Designing a nanobody against an IPExxxVDY family protein

The target is an IPExxxVDY family protein from Fulvivirga, and the site in question is formed mostly by its loops.

Target sequence: MKKTKLIVDFEYDFELLGITSSAKFHKLCWSINQGLHTHLKKIEDHVAHDKTGRDMLIMNAKHEDESCEIYLYKNKSPDNESQLILPELPHFDYVLKIIGRFQTFASEEVLKQLREVKYIEYIAEISIDKLKSKDNFLH

Starting nanobody: EVQLVESGGGQVETGGSLRLSCQASGSTSDITIMAWFRQRPGKEREFVATIDTDLDLITYGSSVKGRFTISRDNAKSTVYLQMNSLKPEDTAVYYCYAYSDSGASWGQGTQVTVSS

In silico complex, binder last:
């Protein structure tokens, strides 16, 4: 039983992919844009909260078109390297969030395409249902 | 909360070995991840190795894979980093990391220096 229950919970109606890459944020954005034909552009830092309630400022970029929204997050906060948006999986350098009408199908196709992108050393789908930190990805 | 104390850092020649230890104390029973990071001179803190404490699933950074080994002592809430075939590029402050229900915890770091 894959991701079939989202009709009643729109807050978590997205997919997450973890990315391991030594590339700097802007280089990775460029590489993803070339591979997916997207227009990820850096936007204002995303505000999330750690387990103690302190604000985390997370560098992020957004692509939006008629069929989807895509966000790229840097896992470590640039202001405080001790703060991670995805602390359960500290080995990922970046997290890609995908929102769209057919997320499961789009997520699989996106993953296939991203495995061909230069500078992505490793990429994997992240199961949101078991993340204690999933609220960090809400805007 | 969780407190982390690293030890075992020091100076070693290229090709040598060191073993780092990290002892966790406090609310250690709900730790789900332990990891090592490092900060090389002039660089951002970077991932080195993780271990999932429930499943003993292990992940390494690409620059250390095959040379470093993470392990843990189940009885002592201690994680180790065995560092072999050390290179000058491995010179860094090494930090222990843990994630638990109380959030992320970091050690103060231990210096590793690899001389030519």
């Amino acid at each position: 039983m894959k991701k079939t229950k989202l009709i009643v919970d729109f807050e978590y109606d997205f997919e997450l992919l973890g990315i391991t890459s030594s590339a700097k944020f802007h280089k990775l954005c460029w590489s993803i844009n070339q591979g997916l034909h997207t227009h990820l552009k850096k936007i204002e830092d995303h505000v999330a909260h750690d387990k103690t309630g302190r604000d985390m400022l997370i560098m992020n970029a957004k692509h939006e078109d008629e069929s989807c929204e895509i966000y790229l997050y840097k896992n470590k906060s640039p202001d405080n390297e001790s703060q991670l948006i995805l602390p359960e999986l500290p080995h990922f350098d970046y997290v890609l969030k995908i929102i769209g009408r057919f997320q499961t199908f789009a997520s699989e196709e996106v993953l296939k395409q991203l495995r061909e992108v230069k500078y992505i050393e490793y990429i994997a789908e992240i199961s949101i249902d078991k993340l204690k930190s999933k609220d960090n990805f809400l805007h | 909360e969780v407190q982390l104390v690293e030890s075992g850092g020091g100076q070693v020649e290229t090709g040598g070995s060191l073993r780092l230890s990290c002892q966790a104390s406090g609310s250690t029973s709900d730790i789900t991840i332990m990891a090592w990071f490092r900060q090389r001179p002039g660089k951002e803190r970077e991932f080195v190795a993780t271990i999932d404490t429930d499943l003993d699933l292990i992940t390494y950074g690409s620059s250390v894979k095959g040379r470093f080994t993470i392990s843990r002592d189940n009885a002592k809430s201690t994680v180790y980093l065995q560092m072999n075939s050390l290179k000058p590029e491995d010179t860094a402050v090494y930090y222990c990391y843990a994630y638990s229900d109380s959030g992320a915890s970091w050690g103060q770091g231990t210096q590793v220096t690899v001389s030519s």

Numbering runs sequentially along each chain and follows no antibody scheme. Every structure and every effect on binding here is a computational prediction, with nothing measured.

In the starting model, the nanobody sits against a target loop running from P87 to H91, with several target lysines nearby. It makes contact through its framework and its three variable loops, CDR1, CDR2 and CDR3. All mutations are in the nanobody, and each trial is compared with the parent, the best design so far.

1. What happens to binding if we introduce T50→P? Result: predicted binding decreases. T50, in CDR2, only grazes target P90 and H91, yet the proline variant has no reliable modelled pose. Proline restricts the backbone and removes a hydrogen bond donor, so it may distort the surface that supports neighbouring contacts.

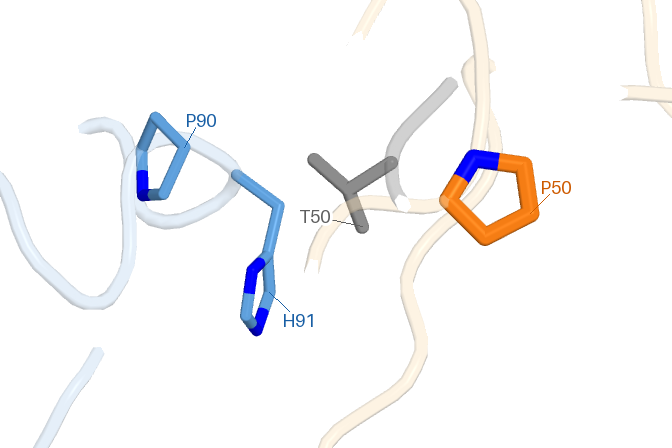
T50→P overlaid on the parent's pose near target P90 and H91, with the old side chain gray, the new one orange and target residues blue. Dashes in these pictures mark polar contacts in a single prediction; the description keeps to bonds found in a majority of the models.

2. Is the CDR3 variant Y97→F, D101→R and S102→N a gain, a loss or neutral for binding? Result: a predicted loss. In the parent, Y97 hydrogen bonds to the backbone of target P87 and rests on target P90, D101 forms a salt bridge with target K132, and S102 brushes target K51. The variant cannot be placed with confidence. Losing the tyrosine hydroxyl or putting a positive charge near lysines could each hurt.

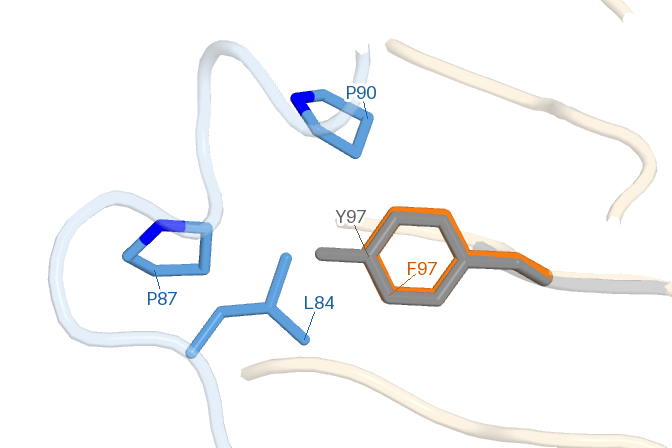
Y97→F overlaid on the parent's pose, with target L84, P87 and P90.

3. Does combining Y97→L, D101→Y and S102→E raise binding? Result: it doesn't; it lowers predicted binding. Leucine cannot make Y97's hydrogen bond to target P87, and tyrosine cannot replace D101's charge pairing with target K132. Either loss might matter, but the new pose is too uncertain to show what any of the three replacements does.

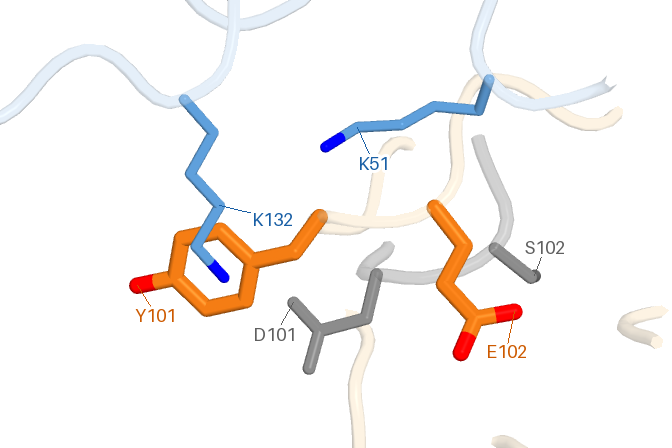
D101→Y and S102→E overlaid on the parent's pose, with target K51 and K132.

4. Should we prioritize a binder with Y99→H, D101→S and G103→L? Result: no, deprioritize it; predicted binding falls. In the parent's CDR3, Y99 lies against target P87 and E88, while G103 skims target K51. The variant shrinks that ring, gives up D101's salt bridge and replaces a flexible glycine. No dependable pose emerges, and the effects cannot be separated.

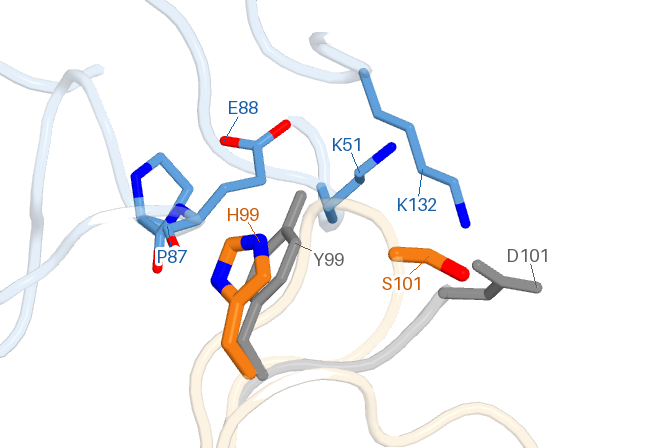
Y99→H and D101→S overlaid on the parent's pose, with target K51, P87, E88 and K132.

5. How does binding respond if we introduce T50→Y, T59→I and Y99→H? Result: computed binding decreases. Both CDR2 threonines sit by target H91 in the parent, T59 making the firmer contact, and the variant's placement is unresolved. Y99→H appears in this loss and the previous one, which casts suspicion on it without isolating it.

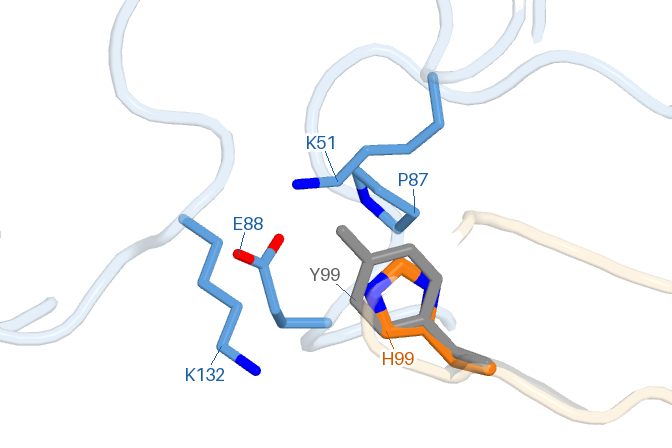
Y99→H overlaid on the parent's pose, with target K51, P87, E88 and K132.

6. Gain, loss or neutral: how should we label T50→L with S102→E and G103→S? Result: neutral for predicted binding. Three glancing contacts become firmer, with L50 against target P90, and E102 and S103 against target K51. The added contact brings no clear benefit, so the starting design remains the parent.

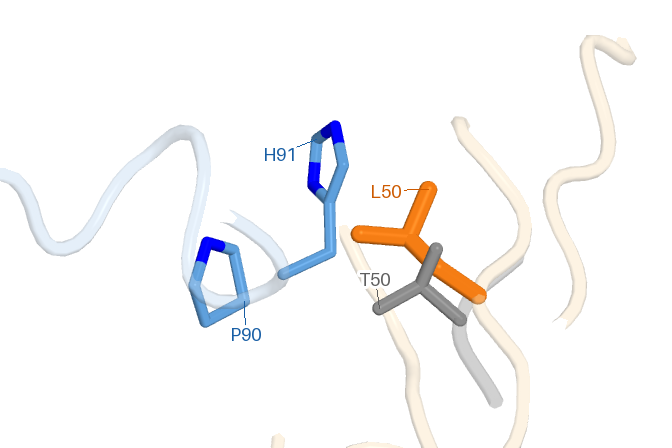
T50→L beside target P90 and H91.

7. Does Y97→N raise binding? Result: no, it is predicted to lower it. Asparagine is polar but much shorter than tyrosine, so it probably cannot both reach the backbone of target P87 and cover target P90. The variant has no trustworthy pose, but this single mutation suggests that Y97 matters in itself.

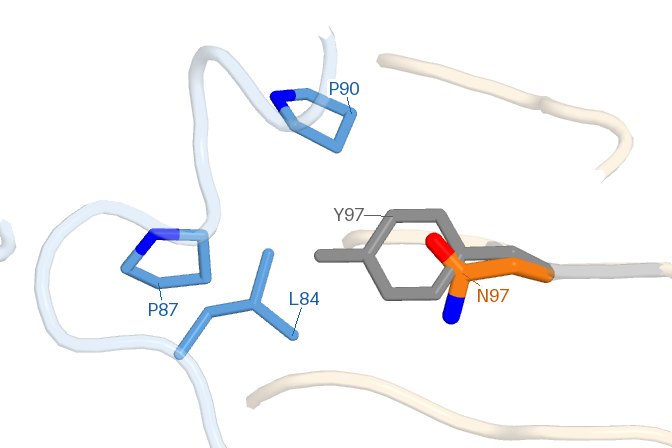
Y97→N overlaid on the parent's pose, with target L84, P87 and P90.

8. Should A104→I be a priority when choosing which binders to make? Result: yes; predicted binding rises sharply. A104, in CDR3, has no consistent contact with the target, whereas isoleucine reaches target Q83, L84 and P87. The larger hydrophobic side chain appears to fill space that alanine leaves empty. Nanobody I33 also picks up contact with target E88. This variant becomes the parent.

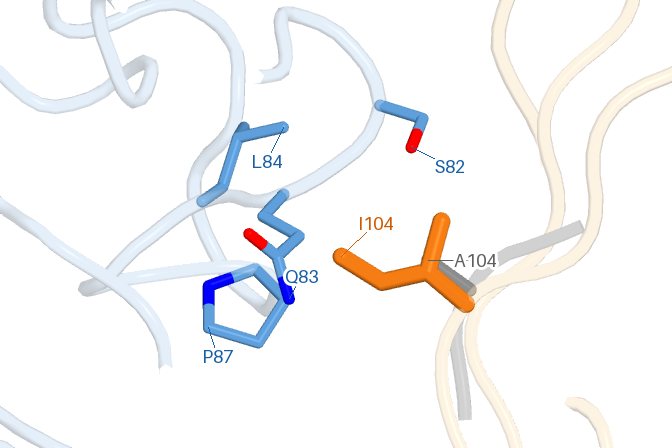
A104→I beside target S82, Q83, L84 and P87.

9. What happens to binding with L55→F, S102→D and G103→P? Result: predicted binding stays about the same. In CDR3, two faint contacts with target K51 give way to D102 against that lysine and P103 against target T52, while D101 adds packing against target K132. At CDR2 position 55, neither leucine nor phenylalanine steadily engages the target. None of these mutations is carried forward.

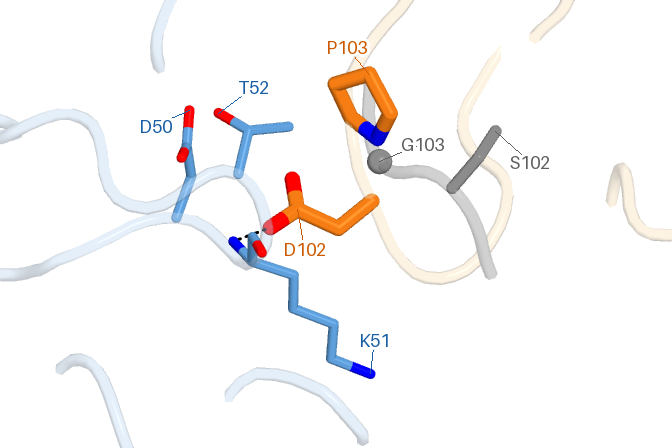
S102→D and G103→P beside target D50, K51 and T52.

10. Is I33→W a gain, a loss or neutral? Result: a large predicted loss. I33, in CDR1, fits against target E88 and P90. Tryptophan is probably too bulky for this spot beside the target loop, although without a credible pose for the variant, crowding remains an inference.

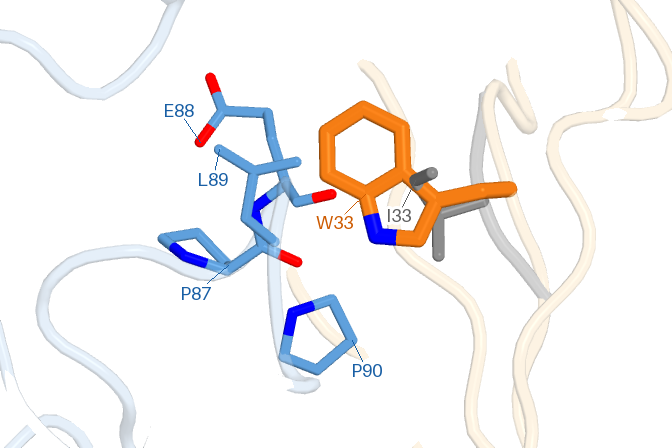
I33→W overlaid on the parent's pose, with target P87, E88, L89 and P90.

11. Does I33→T raise binding? Result: it does, in the prediction. The smaller, more polar threonine keeps contact with target E88 and lets go of target P90. Elsewhere, nanobody L55 now reaches target L89 and K130, and framework W106 changes how it hydrogen bonds to target S82. Target E81 loses both an unfavorable approach by nanobody E44 and a backbone hydrogen bond with nanobody R45. The benefit may therefore come from a shift in how the whole nanobody sits. T33 joins I104 in the new parent.

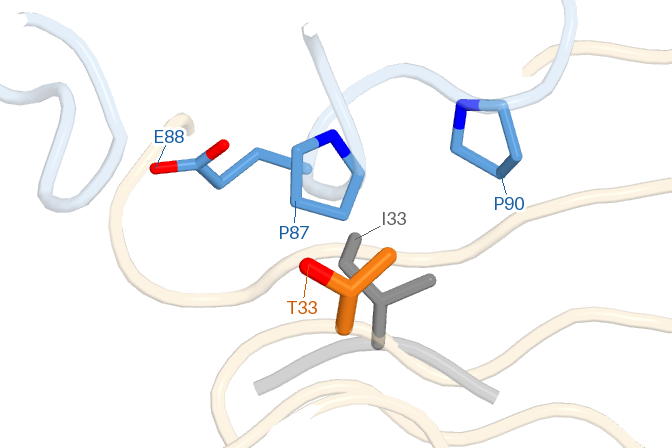
I33→T beside target P87, E88 and P90.

12. Should we prioritize Y99→R? Result: no; predicted binding falls steeply. In this parent, Y99 touches target K51, P87 and E88. Arginine could in principle pair with the glutamate, but it removes the aromatic ring and brings positive charge near the lysine. Either could explain the drop, though the variant's own contacts are uncertain.

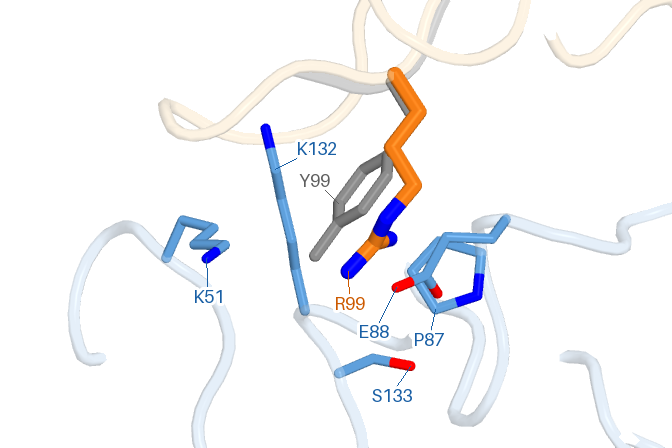
Y99→R overlaid on the parent's pose, with target K51, P87, E88 and K132.

13. What happens to binding if we introduce D30→G, T32→E and L55→F? Result: predicted binding increases. In CDR1, position 30 only grazes target K132 before and after, while E32 turns a packing contact with that lysine into a salt bridge, despite lying near the like charge of target E88. F55 keeps leucine's contacts with target L89 and K130 and adds target E88, I126 and L131. Nanobody S100 gains a backbone hydrogen bond to target K51, and nanobody W106 again bonds to the backbone of target S82. F55 made no steady contact in trial 9, so T33 may have brought this partly hydrophobic patch within reach. No single mutation can take the credit, and all three pass into the parent.

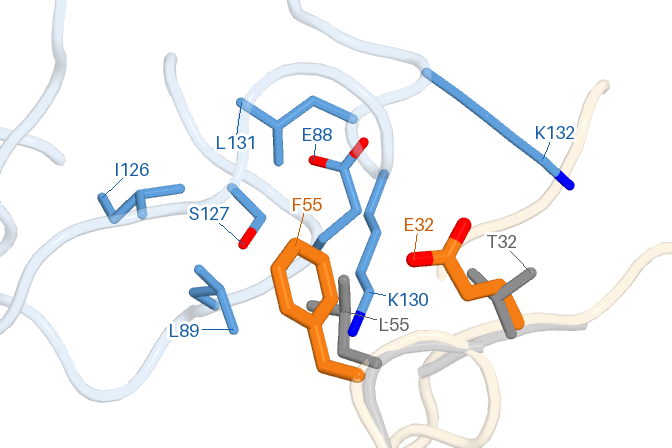
L55→F and T32→E beside target E88, L89, I126, K130, L131 and K132.

14. Does Y99→I count as a gain, a loss or neutral? Result: a large loss in computed binding. The parent's Y99 still spans target K51, P87 and E88, and the variant has no convincing pose. Isoleucine adds no charge, so the simplest explanation shared with trial 12 is that this position needs tyrosine's broad ring, and perhaps its hydroxyl.

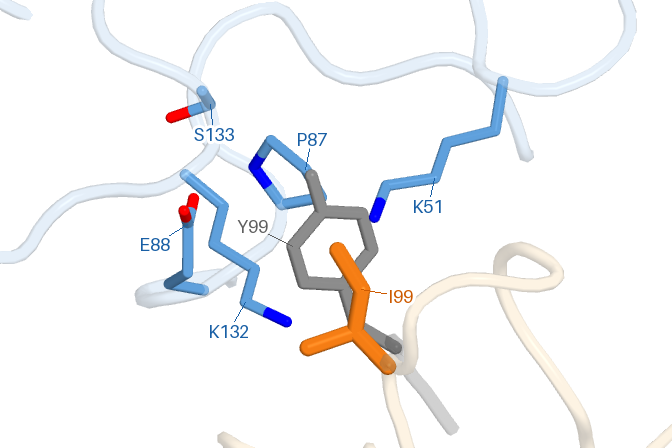
Y99→I with target K51, P87, E88, K132 and S133.

15. Does T50→H raise binding? Result: it doesn't; predicted binding is essentially flat. Histidine settles against target P90 and H91, which threonine only brushes, and hydrogen bonds to the backbone of target E88. However, nanobody Y97 loses contact with target P90, and nanobody S100 loses its bond to target K51. These changes plausibly cancel, and the parent keeps T50.

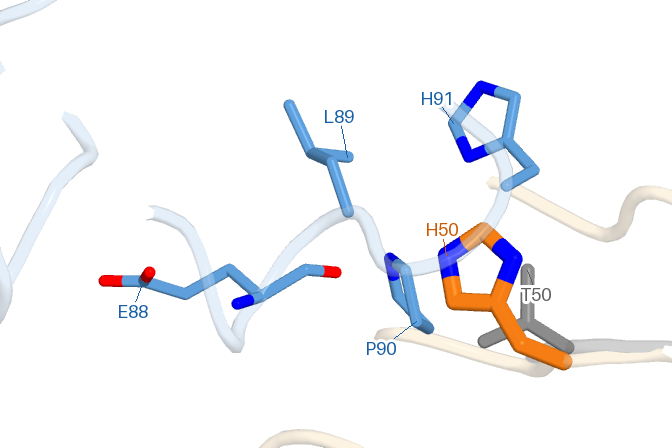
T50→H beside target E88, L89, P90 and H91.

16. Does D101→G deserve priority? Result: not particularly; predicted binding is about unchanged. D101 forms salt bridges with target K51 and K132, whereas glycine scarcely reaches the former, and nanobody S100 also loses its backbone hydrogen bond. Nanobody D54 now pairs with target K132, which may compensate. The parent keeps D101.

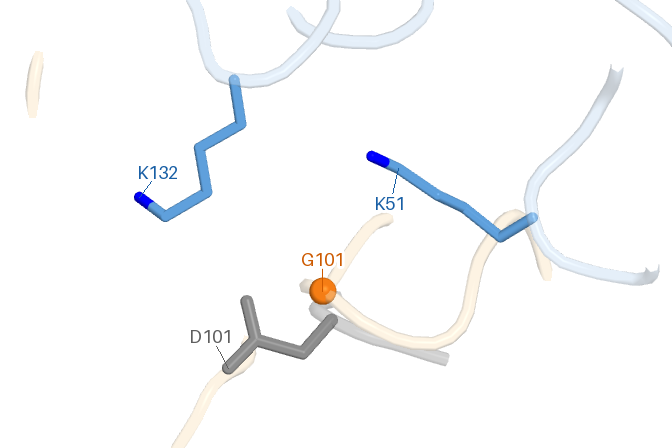
D101→G beside target K51 and K132.

The best design overall comes from trial 13. It carries D30→G, T32→E, I33→T, L55→F and A104→I, has a confidently modelled interface, and is predicted to bind far better than the start.

Final nanobody: EVQLVESGGGQVETGGSLRLSCQASGSTSGIETMAWFRQRPGKEREFVATIDTDFDLITYGSSVKGRFTISRDNAKSTVYLQMNSLKPEDTAVYYCYAYSDSGISWGQGTQVTVSS

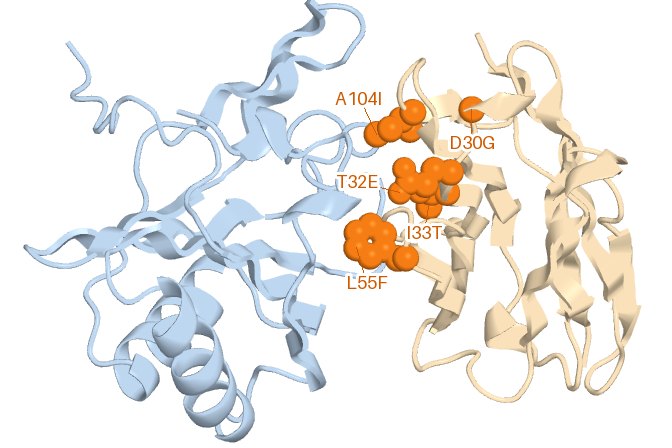
The whole final complex, with the target pale blue, the nanobody pale orange and side chains that differ from the start as orange spheres.

So what does this target want from a binder? The predictions favor aromatic and hydrophobic side chains around the target's P87 to H91 loop. That means keeping tyrosines at nanobody positions 97 and 99 and placing isoleucine at 104, against target Q83, L84 and P87. Nanobody F37, F47 and T59 cover target P90 and H91, while R45 and W106 supply hydrogen bonds, though none of these is tested alone.

The predictions also favor a small threonine at nanobody position 33. With that in place, they favor a set of three: phenylalanine at 55 against target L89, I126 and L131, glutamate at 32 beside target K132, and glycine at 30. Acidic partners seem to suit that lysine, although nanobody D101 appears dispensable when E32 and D54 can serve.

The changes to avoid, by these predictions, are replacing either tyrosine, tryptophan at 33 and proline at 50. Extra contacts from positions 50, 102 and 103 bring no clear predicted gain, so a new contact is best judged alongside what happens across the rest of the interface.